# A nanobody against a bacterial DinB-like protein

Our target, a bacterial DinB-like domain-containing protein: MTITLKDILKDHVRTMHGIIRKVIDDITEEESMRTIGSSPNHIKWQTGHLVFAAMLAGGALGAEMHPPEGWDKLFGRGAEPPDKQKHFPPMAQLRAQLYDFQAQIVSQIESVAEDRLTTRRQISGTWEDTPLNAVLFLCGHDFYHCGQIAMIRHDLGRERSFG

Our starting nanobody: QVQLQESGGGLVQAGDSLRLSCAASGRGFSSYAVGWFRQAPGKEREFVAASGGGTLYADSVKGRFTISRNNAKNTVYLQMNSLKPEDTAVYYCVASRDDPRFLARLGADLGYWGQGTQVTVSS

At the site, target helices presented histidines H49, H141 and H145 among hydrophobic side chains, bordered by loops and the strands carrying S124 and W127. The nanobody engaged mainly through CDR3. Numbering is sequential along each chain, with no antibody scheme. Every structure and outcome here is a model's prediction, plausible but unverified by experiment.

## A108M/L110R

We began in CDR3, where A108 grazed target R77, S124 and G125, and L110 lay against target H49, F52, A53 and L56. The predicted verdict was a severely impaired binder, which the model could not place reliably. Burying arginine's charge in that largely hydrophobic patch may have been costly.

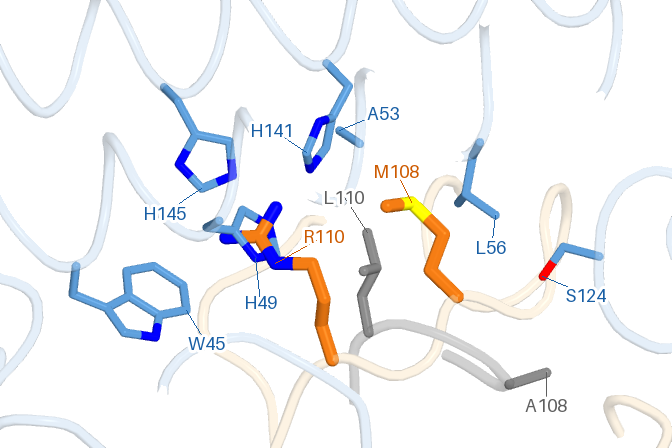
L110R/A108M laid onto the earlier design's pose near target H49, A53 and L56, with old side chains gray, new ones orange and target residues blue. These views use one predicted model apiece and draw its polar contacts as dashes; a bond that most other predictions lack is treated as absent in the text.

## D98N/R105T

Binder D98 hydrogen-bonded to target H49, H141 and H145, while R105 touched target W127 and F137 and bonded to S124 through its backbone. Given these mutations, the model expected greatly diminished binding and found no dependable pose. The histidines may prefer a charged acceptor to a neutral amide, though R105 changed too.

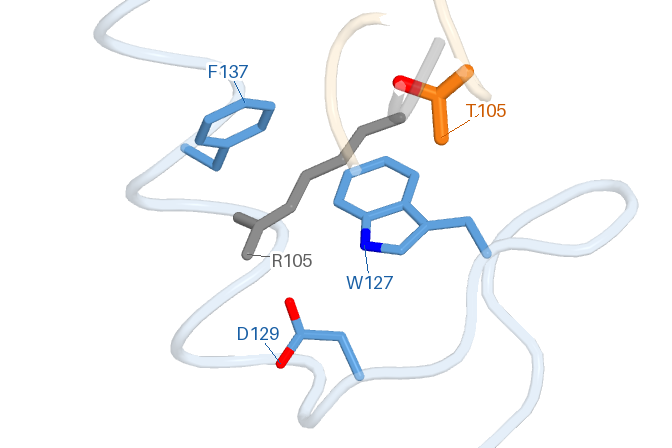
R105T beside target W127, D129 and F137.

## A108E/L110F

Again, binder A108 only skimmed the target, while L110 sat on the patch around target F52. This variant was a stronger predicted binder and became the current lead.

E108 hydrogen-bonded to the side chain and backbone of target T126, and F110 rested on target H49, F52 and L56. A new polar anchor and a broader hydrophobic surface could each have helped.

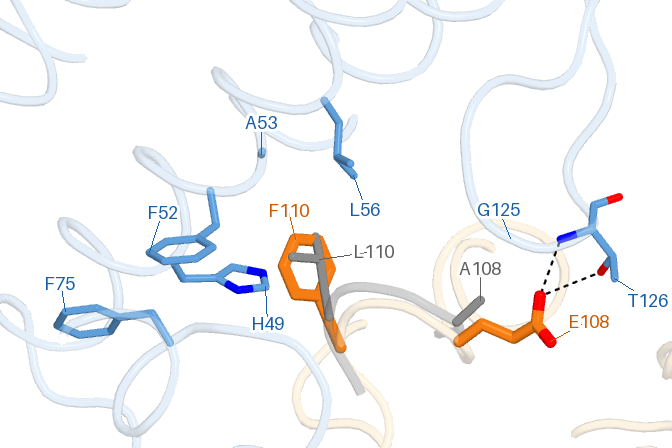
L110F/A108E among target H49, F52, L56 and T126.

## R101V/D109E

Binder R101 brushed target F137. D109 touched target L56, hydrogen-bonded to S124, and held R77 by a salt bridge and a backbone bond. In the model, this pair seemed to help binding greatly, and it was carried forward into the current lead.

Both new residues kept the old contacts, so these offered little explanation. Elsewhere, binder R97 gained hydrogen bonds to target P40, N41 and Q85, perhaps because the loop settled differently.

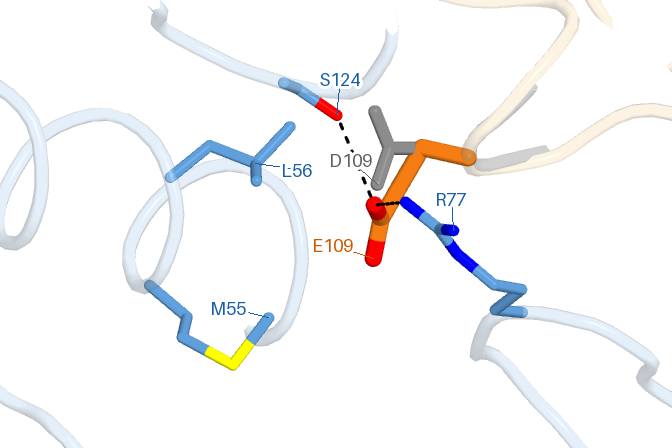
D109E beside target M55, L56, R77 and S124.

## D98N/F102M

Binder D98 bonded to the target histidines, and F102 lay across target F137, G140, H141 and Y144. With these mutations, the nanobody was predicted to grip far worse, and its placement became uncertain. Both variants containing D98N lost their pose, which implicated the charge, although methionine also lacks F102's flat ring.

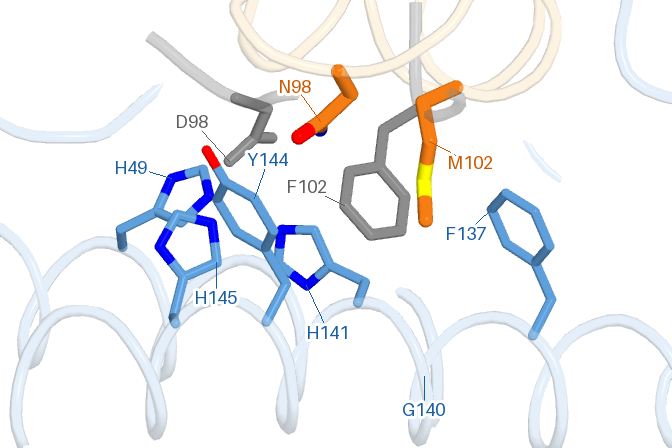
F102M/D98N near target H49, F137, H141, Y144 and H145.

## Y32Q/R97K

In CDR1, Y32 touched target P82. Binder R97 hydrogen-bonded to target P40, N41 and Q85 and leaned on W45 and P82. The computed verdict was a much impaired binder.

Q32 only grazed target P81. K97 stayed against target W45 and P82 but traded the old hydrogen bonds for a bond to A79's backbone. Lysine kept the charge, yet probably could not replace arginine's branched array of donors.

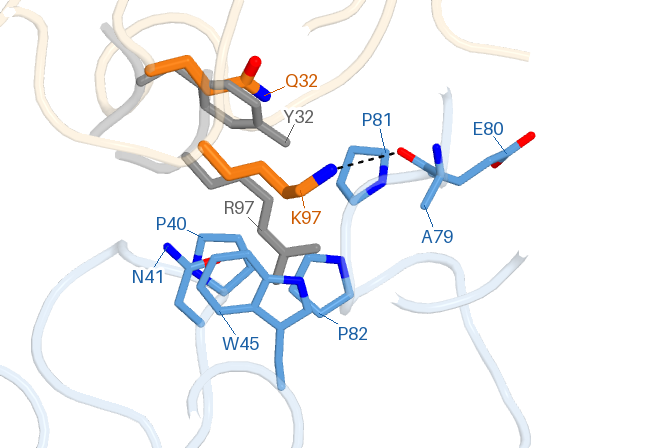
R97K/Y32Q among target P40, N41, W45, A79, P81 and P82.

## F102K/E109Y

Binder F102 covered the surface around target F137, while E109 engaged target L56, R77 and S124. Here the model expected sharply diminished binding and offered no trustworthy pose. Putting a charge on an aromatic surface and removing a salt bridge were both plausible causes.

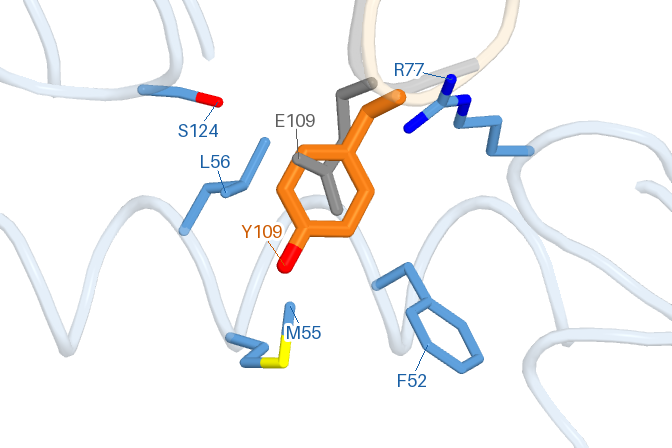
E109Y near target F52, L56, R77 and S124.

## S30K/L106G

Binder S30 scarcely reached target S38, whereas L106 nestled among target W127, F137, L138 and H141. This variant was predicted to bind far more weakly than the current lead and could not be reliably docked. Glycine was the likelier cause, since it would vacate a hydrophobic pocket and loosen the loop.

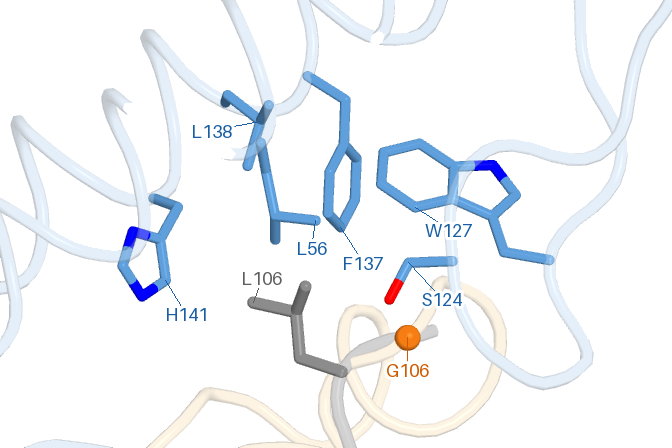
L106G among target W127, F137, L138 and H141.

## Y32F/R105Y

Binder Y32 rested on target P82, and R105 on target W127 and F137. In the model, these mutations seemed to hurt binding badly.

F32 made no lasting contact. Y105 kept arginine's partners, but binder F102 lost target G140 and L106 lost target L138. The new ring may have nudged its neighbours, or Y32's hydroxyl may have mattered.

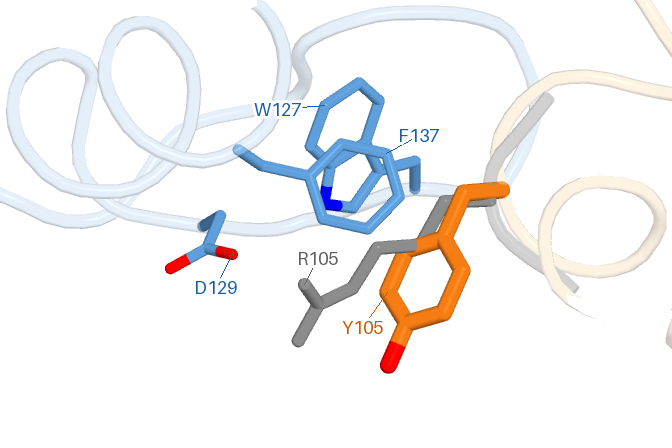
R105Y beside target W127, D129 and F137.

## E109Y/F110L

Binder E109 paired with target R77 and S124, and F110 covered target H49, F52 and L56. With this pair, the modelled grip was far worse.

Y109 kept target L56 and the backbone bond to R77, but lost the salt bridge and the bond to S124. L110 touched only target H49. Weaker polar anchoring and thinner packing probably both contributed.

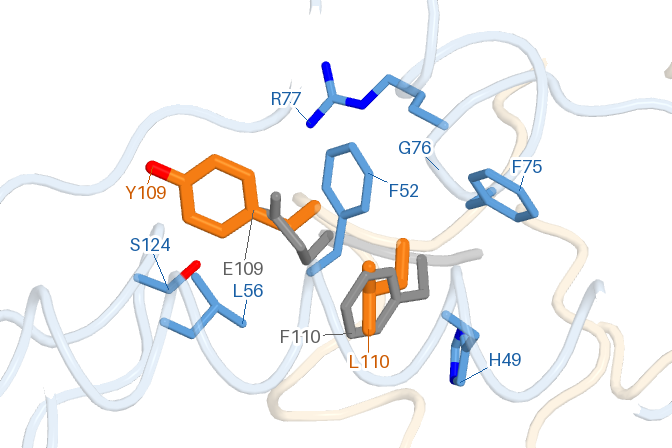
E109Y/F110L near target H49, F52, L56, R77 and S124.

## R97Y/R105Y

Binder R97 bonded to target P40, N41 and Q85, while R105 lay on target W127 and F137. The predicted verdict was an impaired binder.

Y105 again kept its partners. Y97 spread over target P40, N41, W45, P81 and P82 without hydrogen bonding. Ring packing may have partly made up for the lost bonds.

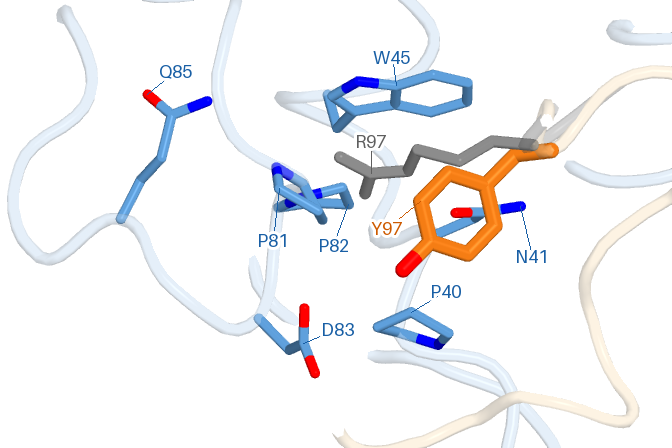
R97Y among target P40, N41, W45, P81, P82 and Q85.

## F102S/R105S

Binder F102 spanned target F137, G140, H141 and Y144, and R105 met target W127 and F137. Given serine at both positions, the model expected much diminished binding.

S105 still reached both partners, but S102 retained only target F137, and binder R97 lost its bonds to target P40 and N41. Serine was presumably too small to cover this aromatic surface.

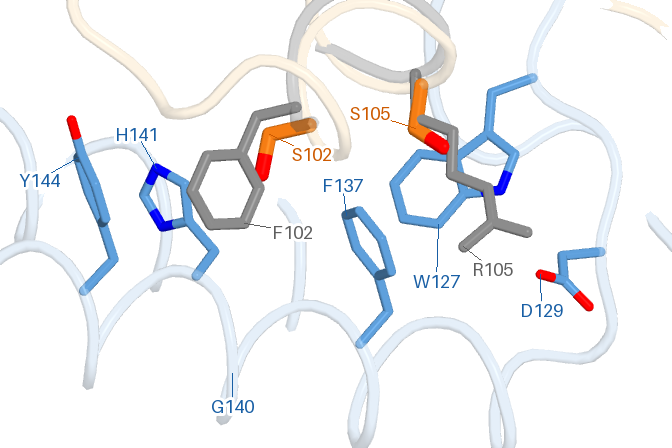
F102S/R105S near target W127, F137, G140, H141 and Y144.

## D99I/F110M

Binder D99 touched target Y144, and F110 occupied the patch at target H49, F52 and L56. This variant was a far weaker predicted binder than the current lead, with no credible placement. Both replacements were hydrophobic, so greasiness alone appeared insufficient, but the contacts did not reveal which mattered.

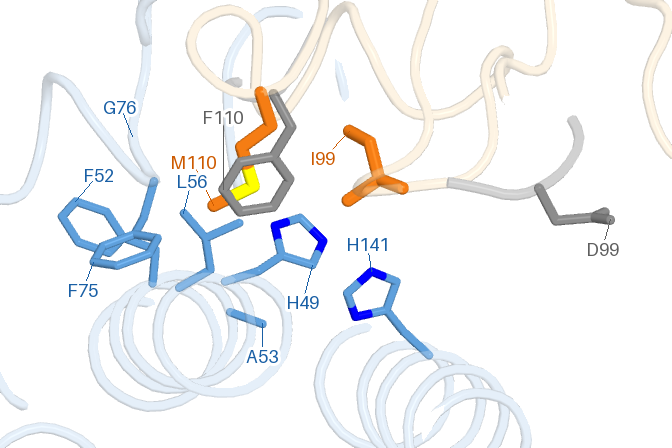
F110M/D99I laid onto the earlier design's pose near target H49, F52, L56 and H141.

## L106F/E108W

Binder L106 sat between target W127, F137, L138 and H141, while E108 touched target G125 and hydrogen-bonded to T126. These mutations seemed to hurt predicted binding severely, leaving the pose unresolved. Phenylalanine may have overfilled the pocket, and tryptophan could not supply glutamate's acceptor oxygens.

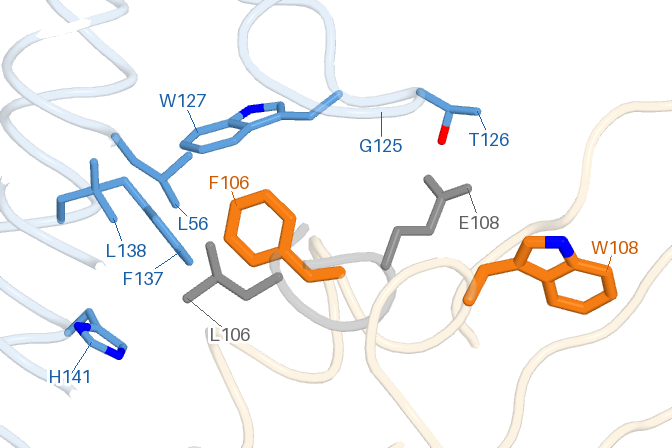
L106F/E108W near target T126, W127, F137, L138 and H141.

## Y32F/E109Y

Binder Y32 contacted target P82, and E109 held target L56, R77 and S124. With these mutations, the nanobody was expected to grip worse.

F32 again had no stable partner. Y109 shifted onto target F52 and M55, giving up R77 and S124. That packing may have softened the loss, but no variant containing E109Y matched the current lead.

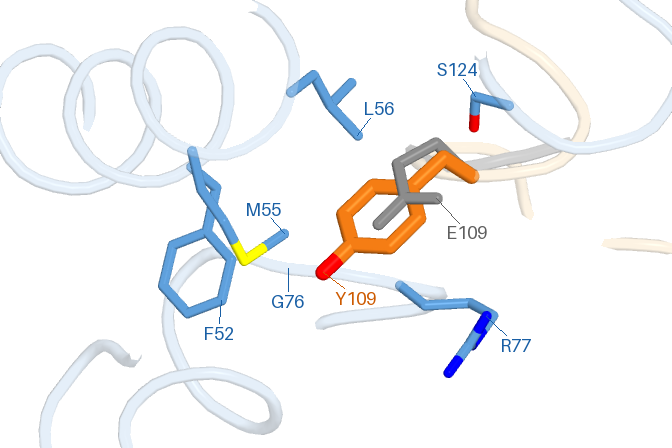
E109Y beside target F52, M55, L56, R77 and S124.

## E108A/E109D

Binder E108 bonded to target T126, and E109 to target R77 and S124; these mutations restored the starting residues. The computed verdict was a greatly impaired binder.

A108 touched target T126 without bonding to it and gained a backbone bond to R77. D109 kept target L56 and S124 but lost R77. Aspartate had reached R77 earlier, when E108 and R101 were present, so its shorter length was probably only part of the story.

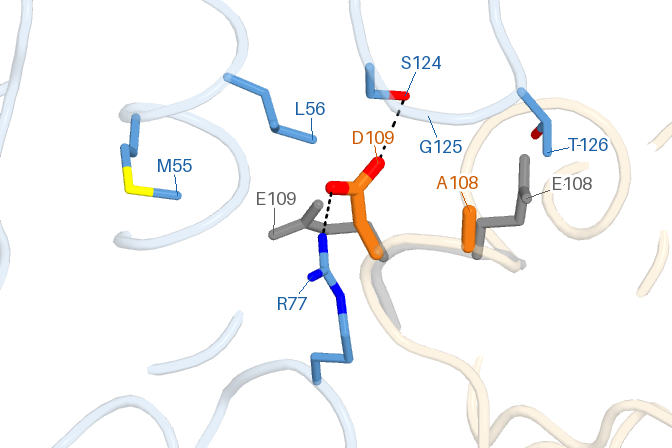
E109D/E108A near target L56, R77, S124 and T126.

## What this target wants

The best design overall carried R101V/A108E/D109E/L110F: QVQLQESGGGLVQAGDSLRLSCAASGRGFSSYAVGWFRQAPGKEREFVAASGGGTLYADSVKGRFTISRNNAKNTVYLQMNSLKPEDTAVYYCVASRDDPVFLARLGEEFGYWGQGTQVTVSS

It was predicted to bind far better than the start, with a confidently modelled interface.

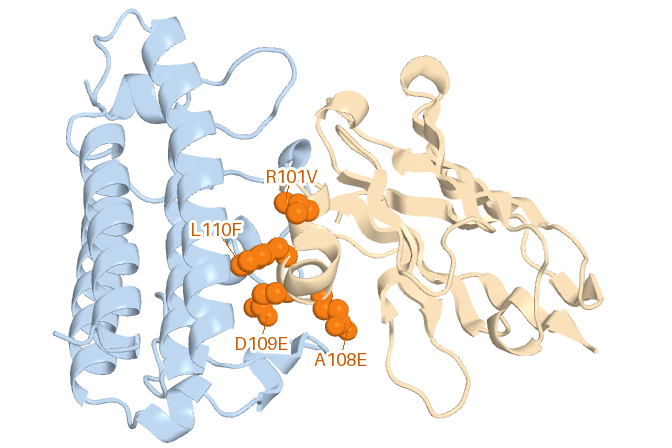
The final complex, with the target pale blue, the binder pale orange and side chains that differ from the start as orange spheres.

Mutations always came in pairs, so single-position preferences remain inferences. For polar anchors, the predictions favored binder R97 facing target P40, N41 and Q85, and D98 facing the histidines. They also favored glutamate at binder 108 for target T126, and at 109 for target R77 and S124.

For packing, they favored binder F102 on the surface around target F137, L106 in the pocket beside target W127, and F110 against target H49, F52 and L56. Binder Y32 and R105 were best retained, and V101 accompanied the large predicted gain despite hardly touching the target.

The predictions argued against neutralizing the acidic anchors, placing positive charges on hydrophobic patches, shrinking F102, or making L106 much smaller or larger. Even the conservative D98N and R97K appeared only in much weaker predicted binders.